Researcher: The target is a putative TetR family transcriptional regulator from Erythrobacteraceae, possibly just one domain of it.

Target sequence: MTKTEALPRRESNKAKNRAAILEAALAKFGEKSVNTTTMDEIAEQAKISRATLFNYFPSKADIVGAIIEQMDDGFIAQMDRFAGFDLPVGPRVEEFFRAHARDLETRWCRFRPMVGITVQGWDEEVGAKRIQRLNAAFMRLVHDAPEGERLALAEVLTGTYVGIVHNWRYESGYALEDRLAAAARLVTKSL

The starting design is a 65-residue minibinder: VTLKELAESDDPEHIEFMKELAEENGFIVDEDGYVYQKNGEELTEPDLKWLNFSAMMYRLFLASQ

The two are predicted to dock like this:
């Protein structure tokens, strides 16, 4: 079970094709928008048939959800890294928000069309699972907050993050790093 | 662990991305391409997971096609 060998060849090819579809969709969303991009355009960009695309993703909403899941995986991995820092809860959350904001504004800026989309409005089950994952990750980030307050803090941090990146997506010149940092200080002020 | 191992690629562009990412995020990269925590200690499991994930995201979504 602890083998270091690569995934089976069939699974590796399936994973590569799936990723290629997500990349093609992201490219089209950045060129146009999520709303105006069609499944046919994504298939063309990915250099696959429409039938093949639908075998991987039944709808554009499924593609959007998969891209958001990838972004969340990275977000959560970064939170887990900061959870191990020797910092008080407030500064730890602030430093995490600053680091994440800088990454969004530079390295990951092509994902901006995906940030702030209300995926929850498309599928309640997907939205609920996403919020549960984010809450759990924030629970780990603030693991040393008082036990009676930890869940509420995690939920407020999740909501704060989602709301602020929503502003960033739609407001030109929005100072994301400073706004997330200020929110971190406000939310953790009484700890 | 080396930049090349973290990047899971021999492509100089991917290795350079990993170096920039690591240095900007408080990691130390030595002359031989080994990556350490700021305090000189070996990378933690969360460090490795985040760096490997970032390398994967770069290869799949940011690197030139």
């Amino acid at each position: 079970m602890t083998k270091t060998e690569a995934l089976p060849r069939r699974e590796s090819n399936k994973a590569k094709n799936r990723a290629a579809i997500l990349e093609a969709a992201l490219a089209k969303f950045g060129e146009k928008s999520v709303n105006t991009t069609t499944m046919d355009e994504i298939a063309e960009q990915a250099k696959i048939s429409r039938a093949t695309l639908f075998n991987y993703f039944p709808s554009k909403a499924d593609i959007v959800g998969a891209i958001i899941e990838q972004m969340d995986d990275g977000f959560i991995a970064q939170m887990d890294r900061f959870a191990g820092f020797d910092l008080p809860v407030g500064p730890r959350v602030e430093e995490f928000f600053r680091a994440h904001a800088r990454d969004l504004e530079t390295r990951w800026c092509r994902f901006r069309p995906m940030v702030g989309i209300t995926v929850q409005g498309w599928d309640e089950e997907v939205g609920a699972k996403r919020i549960q994952r984010l809450n759990a990750a924030f629970m780990r980030l603030v693991h040393d907050a008082p036990e009676g307050e930890r869940l509420a803090l995690a939920e407020v941090l999740t909501g704060t993050y989602v709301g602020i990146v929503h502003n960033w997506r739609y407001e030109s010149g929005y100072a994301l790093e400073d706004r997330l940092a200020a929110a971190a200080r406000l939310v953790t002020k009484s700890l | 662990v080396t930049l090349k191992e973290l990047a899971e690629s021999d492509d100089p562009e991917h290795i350079e991305f990993m170096k920039e990412l690591a240095e900007e995020n408080g990691f130390i990269v030595d002359e031989d391409g080994y990556v350490y925590q700021k305090n000189g200690e070996e990378l933690t499991e969360p460090d490795l997971k985040w760096l490997n994930f970032s390398a994967m995201m770069y290869r799949l979504f940011l690197a030139s096609q």

Where does it sit?

Modeller: On a mostly helical surface that includes the target's Leu26, the stretch from Gln70 to Arg81, and Arg107, Trp108, Arg110 and Phe111. The binder faces it with its second and third helices and a loop. All the structures and outcomes here come from computational prediction, with no experimental check.

Researcher: What does Ser54→Asn do in the binder's third helix?

Modeller: It is expected to help. Ser54 only grazes the target's Trp108, whereas the longer Asn rests against it, so the extra reach may be what counts. The binder also shifts: its Ser64 gains a hydrogen bond to the target's Glu23, and its Phe17 leaves Trp108. This design becomes the current lead.

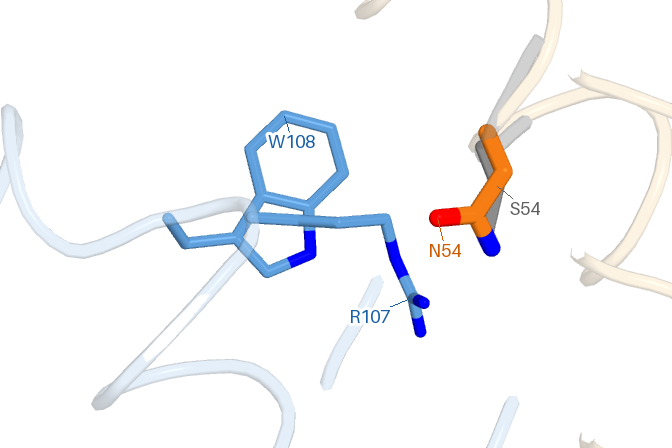
Ser54→Asn beside the target's Arg107 and Trp108, with the old side chain gray, the new one orange and target residues blue. Dashes in these pictures mark polar contacts in a single prediction; the text follows the consensus of the predictions, so the two can differ.

Researcher: And Phe27→Tyr, in a binder loop?

Modeller: The modelled interaction is about as strong as before. Both rings lie against the target's Arg81, and Tyr adds a hydrogen bond to it. Elsewhere, the binder's Phe53 picks up the target's Asp73, but Ser64 loses its bond to Glu23. The gains and the loss may cancel, and Phe27 stays.

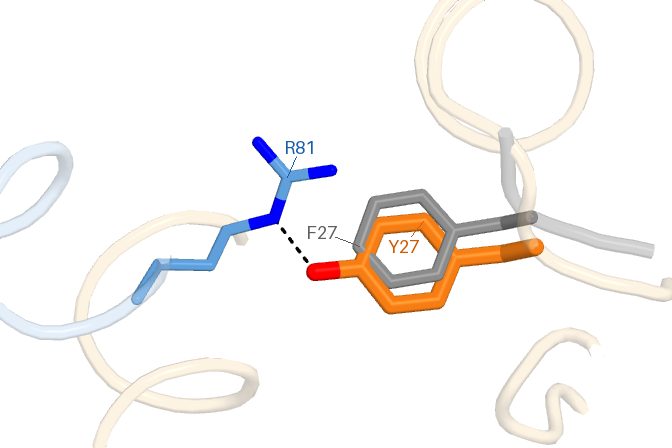
Phe27→Tyr with the target's Arg81.

Researcher: How about Leu62→Ile, near the end of the third helix?

Modeller: That is computed to be neutral. Leu62 touches the target's Trp108, while Ile has no lasting contact. The binder repositions, with Leu60 moving from the target's Ala19 to Glu23 and Leu26, and Phe61 leaving the target's Leu22 and Glu23. The Leu62 contact looks dispensable, but the change offers no advantage and is dropped.

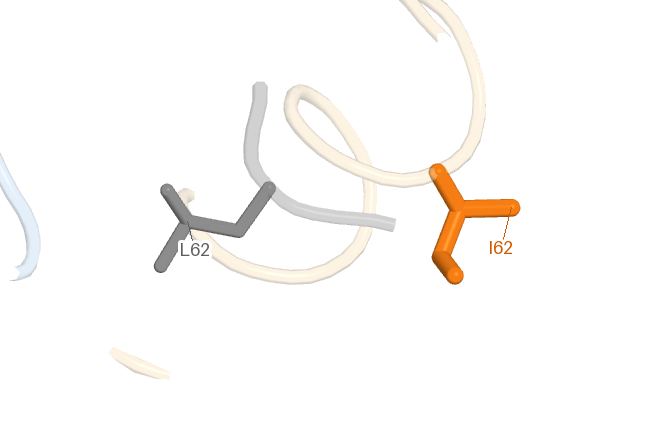
Leu62→Ile, with the old binder laid onto the new pose and no target residue near enough to draw.

Researcher: What happens with Trp50→Asn in the same helix?

Modeller: It is expected to hurt badly. Trp50 spreads over the target's Ala77, Gln78 and Arg81, and with Asn the binder has no reliable placement. A small amide probably cannot replace the broad indole ring, which suits both Ala's methyl and the long side chains of Gln and Arg. Trp50 remains.

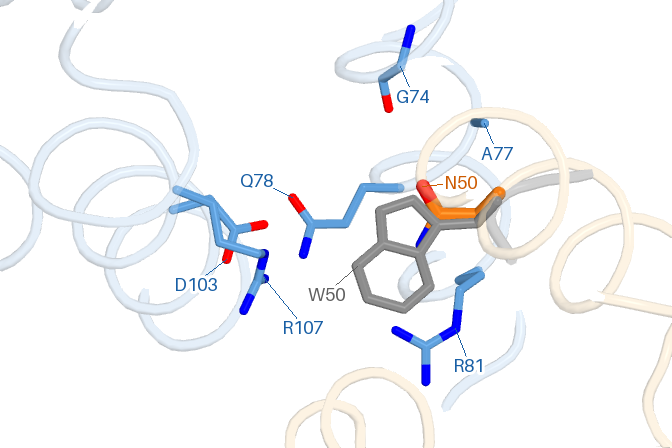
Trp50→Asn laid onto the earlier design's pose, with the target's Gly74, Ala77, Gln78, Arg81, Asp103 and Arg107.

Researcher: What about Leu60→Ala, further along that helix?

Modeller: The modelled interaction gets much stronger. Leu60 leans on the target's Ala19, whereas Ala sits against Leu26 and Ala27 in a shifted pose. The binder's Arg59 forms a salt bridge with the target's Glu23, and Phe17 returns to Trp108. The binder's Phe61 gives up Leu22, Glu23 and a backbone hydrogen bond to Arg110. A plausible reading is that the smaller side chain lets the helix settle into a better fit. This is now the current lead, carrying Asn54 and Ala60.

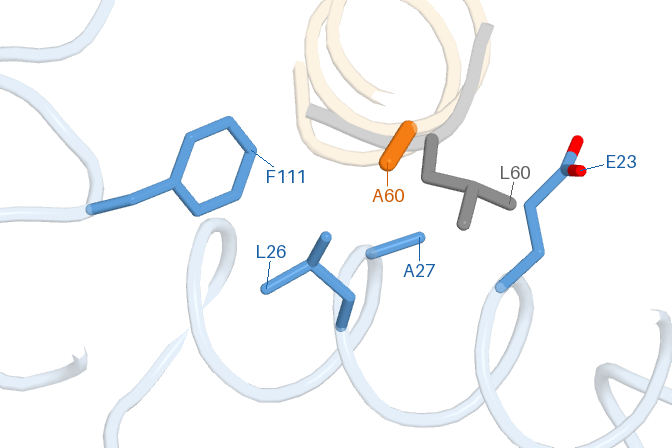
Leu60→Ala, with the old binder laid onto the new pose, near the target's Glu23, Leu26, Ala27 and Phe111.

Researcher: How does Trp50→Phe fare?

Modeller: It underperforms by a wide margin in silico. In place of Trp's hold on the target's Ala77, Gln78 and Arg81, there is no dependable pose. Taken with the Asn result, this suggests that aromatic character is not enough, and that the size or shape of the indole matters. The current lead keeps Trp50.

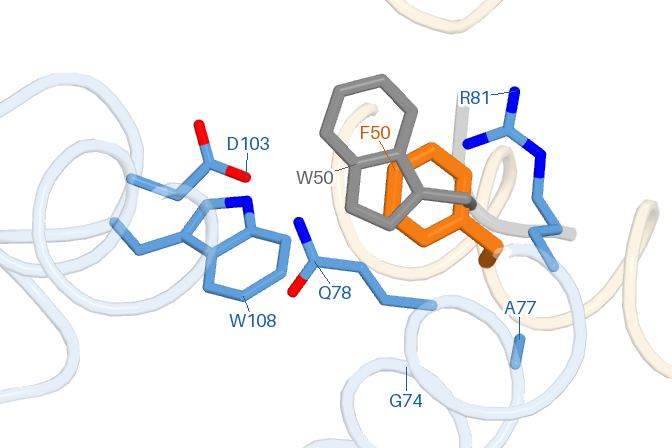
Trp50→Phe with the target's Gly74, Ala77, Gln78, Arg81, Asp103 and Trp108.

Researcher: And Asp47→Arg, early in the third helix?

Modeller: That is computed to be highly unfavorable. Asp47 makes a salt bridge with the target's Arg81, and with Arg the binder's position becomes uncertain. The likely cause is the loss of that charge pair, perhaps compounded by putting two positive side chains together. Asp47 is retained.

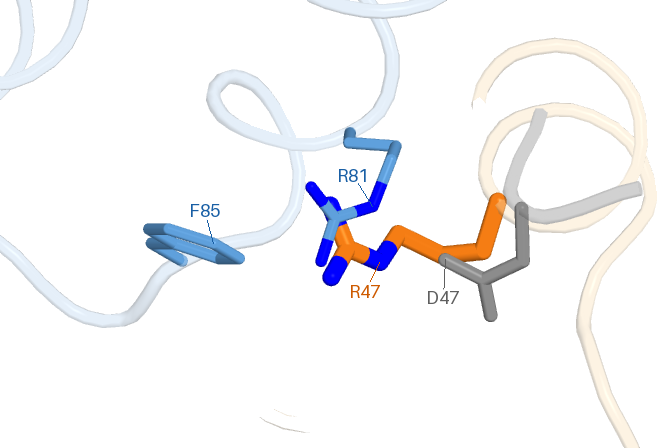
Asp47→Arg laid onto the earlier design's pose, with the target's Arg81 and Phe85.

Researcher: What comes of Met56→Phe, midway along that helix?

Modeller: Predicted affinity is essentially unchanged. Met56 touches the target's Leu26, and Phe extends this to Leu22, Glu23 and Gln70. The binder's Phe53 gains Gln70, Met57 gains Leu26 and Phe61 regains its backbone bond to Arg110, while Ser64 loses the target's Gly30. The contacts don't explain why wider coverage brings no benefit. Met56 stays.

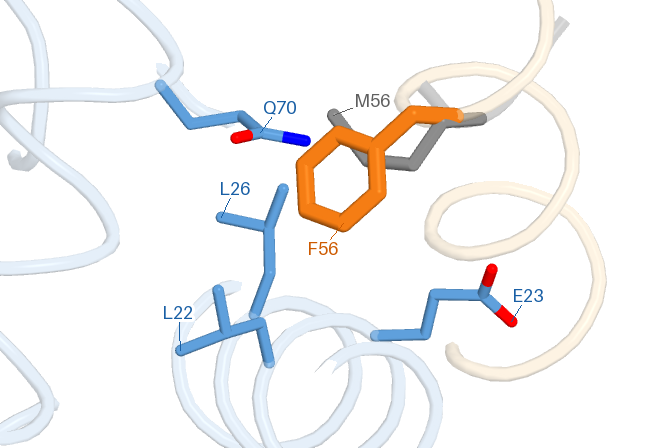
Met56→Phe with the target's Leu22, Glu23, Leu26 and Gln70.

Researcher: What about Glu5→Phe in the first helix, together with Phe61→Ile in the third?

Modeller: The pair is expected to reduce affinity. Glu5 has no persistent contact, and Phe there reaches the target's Pro8. Ile61 meets the target's Arg110 and Phe111 just as Phe61 does, but the binder's Phe17 loses Trp108. Branched Ile may fit those neighbours less well than a flat ring, though either change could be responsible. Neither is kept.

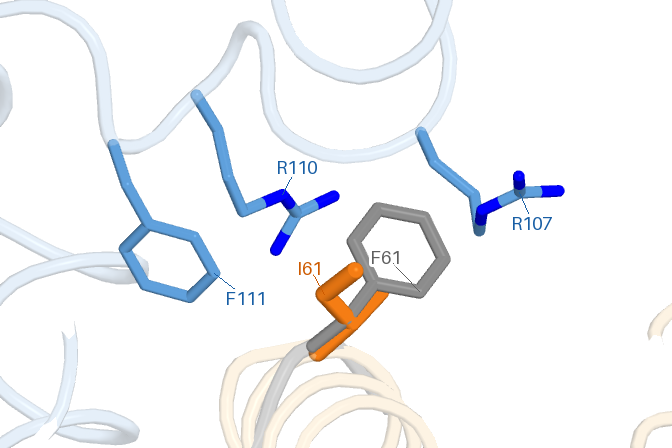
Phe61→Ile with the target's Arg107, Arg110 and Phe111.

Researcher: And Glu42→Arg, in the loop before the third helix?

Modeller: The modelled interaction gets weaker. Glu42 brushes the target's Thr4, and Arg finds no stable partner. Elsewhere the binder actually gains contacts: Asp47 against Arg81, Ala60 against Phe111, and a backbone hydrogen bond between Ser64 and Arg110. These don't account for the decline, although extra positive charge may be unwelcome near an arginine-rich site. Glu42 remains.

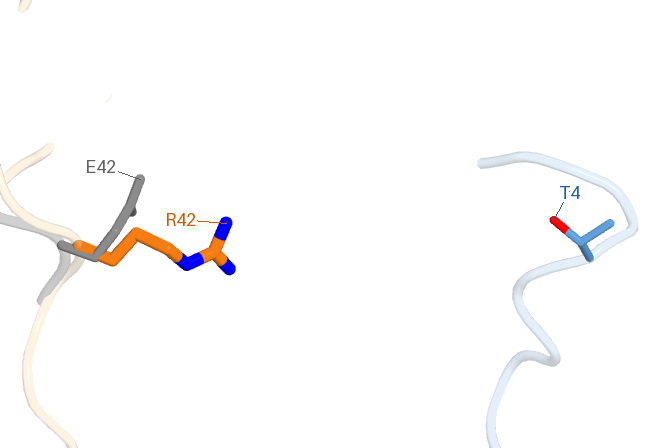
Glu42→Arg with the target's Thr4.

Researcher: How do Leu21→Phe in the second helix and Tyr34→Phe in the second strand do together?

Modeller: They perform about the same as the current lead in silico. Leu21 only skims the target's Arg107, while Phe lies against it. Position 34 keeps the target's Lys3 and adds Thr4. A ring can pair well with arginine, but these added contacts bring no net gain, so both changes are set aside.

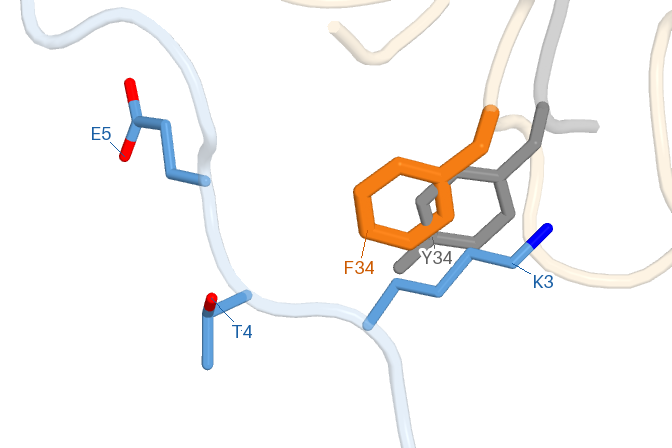
Tyr34→Phe with the target's Lys3, Thr4 and Glu5.

Researcher: What does Phe53→Val do in the third helix?

Modeller: It is expected to reduce affinity sharply. Phe53 covers the target's Met71 and Gly74, and the Val design has no well-defined pose. Glycine leaves room on a helix surface that a ring can fill. Val is probably too short for that, and it is also less suited to helices. Phe53 is kept.

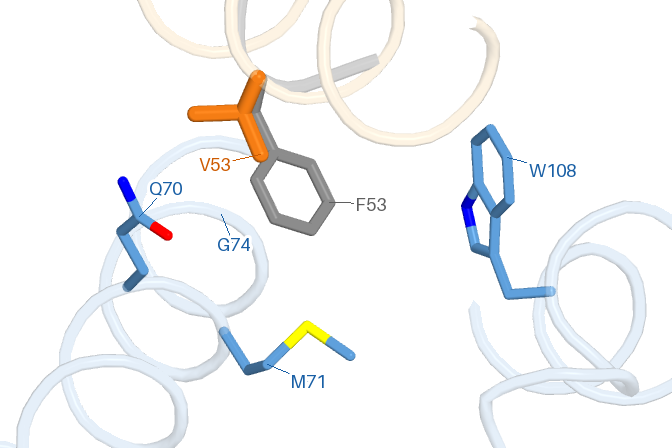
Phe53→Val laid onto the earlier design's pose, with the target's Gln70, Met71, Gly74 and Trp108.

Researcher: And Tyr36→Asp in the second strand, combined with Asp47→Trp?

Modeller: This design is computed to be far less favorable. Tyr36 hardly reaches the target's Lys3, while Asp47 pairs with Arg81, and after the changes the binder cannot be placed with confidence. Losing the salt bridge would fit the Asp47→Arg result, but Asp36 could also disturb the binder's strand, so the blame cannot be divided. The current lead stands.

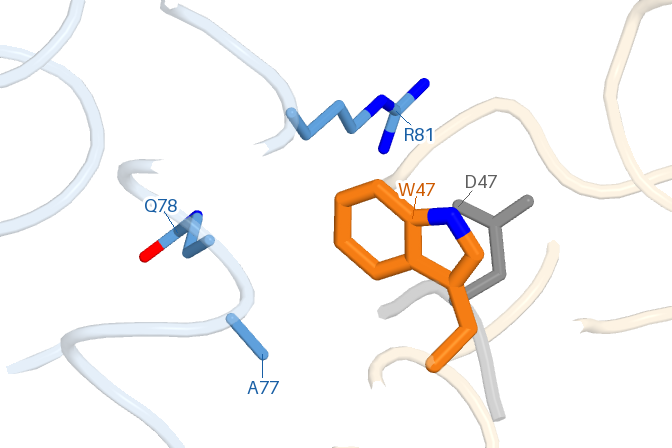
Asp47→Trp with the target's Ala77, Gln78 and Arg81.

Researcher: What about Glu24→Asp with Asn25→His, both in the second helix?

Modeller: Together they are expected to enhance affinity. Asp24 preserves the salt bridge Glu24 makes with the target's Arg107. His25 retains Asn25's backbone hydrogen bond to Arg81 and adds a hydrogen bond to the target's Asp103. The binder's Glu5 also meets the target's Leu7. An imidazole donating to a carboxylate is a plausible source of the gain, but neither change appears alone, so the credit goes to the pair. Both join the current lead.

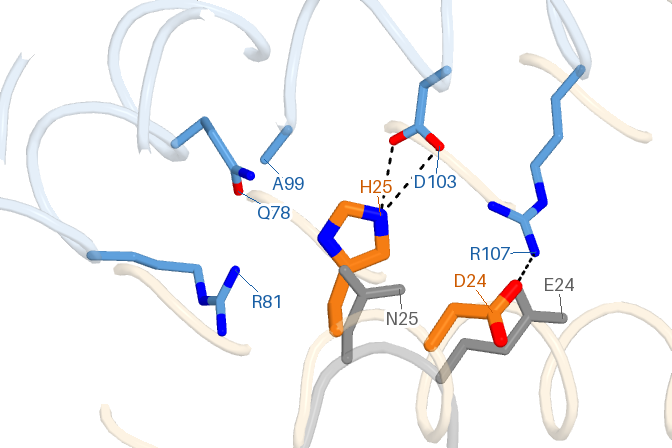
Glu24→Asp and Asn25→His with the target's Gln78, Arg81, Ala99, Asp103 and Arg107.

Researcher: And Asn52→Lys in the third helix?

Modeller: It is expected neither to help nor to hurt. Neither side chain makes a consistent contact with the target, which may be why the position tolerates a new charge. The binder's Glu5 loses the target's Leu7, with no evident cost. Asn52 stays.

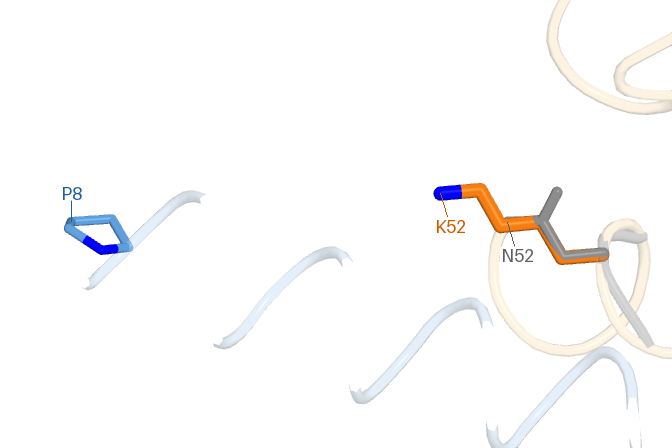
Asn52→Lys with the target's Pro8.

Researcher: Which design is best overall?

Modeller: The one carrying Glu24→Asp, Asn25→His, Ser54→Asn and Leu60→Ala. It far outperforms the starting design in silico, and its interface is predicted with confidence.

Final sequence: VTLKELAESDDPEHIEFMKELAEDHGFIVDEDGYVYQKNGEELTEPDLKWLNFNAMMYRAFLASQ

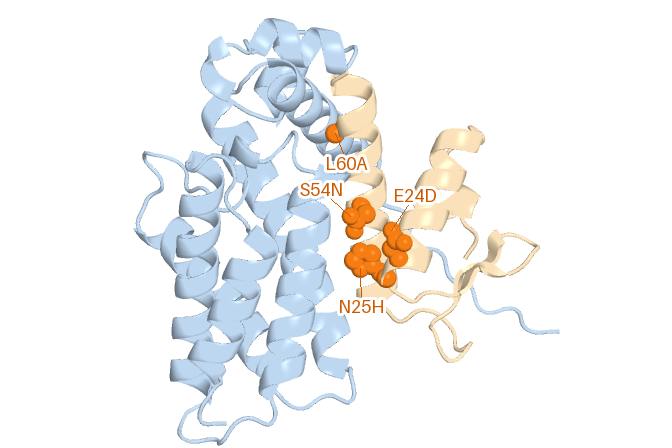
The whole final complex, with the target pale blue, the binder pale orange and the side chains that differ from the start as orange spheres.

Researcher: So what does this target want from a binder?

Modeller: The predictions favor a helix anchored by Trp50 over the target's Ala77, Gln78 and Arg81, Phe53 over Met71 and Gly74, and an acidic Asp47 paired with Arg81. Further along, they favor Asn54, which hydrogen-bonds to the target's Trp108 in the final model, and a small Ala60 against Leu26. Around these, the binder's Met57 and Phe61 supply nonpolar contact with the target's Phe111, and Arg59 pairs with Glu23. On the second helix, the preferred combination is Asp24 facing the target's Arg107 and His25 reaching Asp103.

They argue against shrinking the rings at binder positions 50 and 53, giving up the acid at 47, restoring Leu at 60 or placing Arg at 42. Extra contact alone, as with Tyr27 or Phe56, is not enough to raise predicted affinity.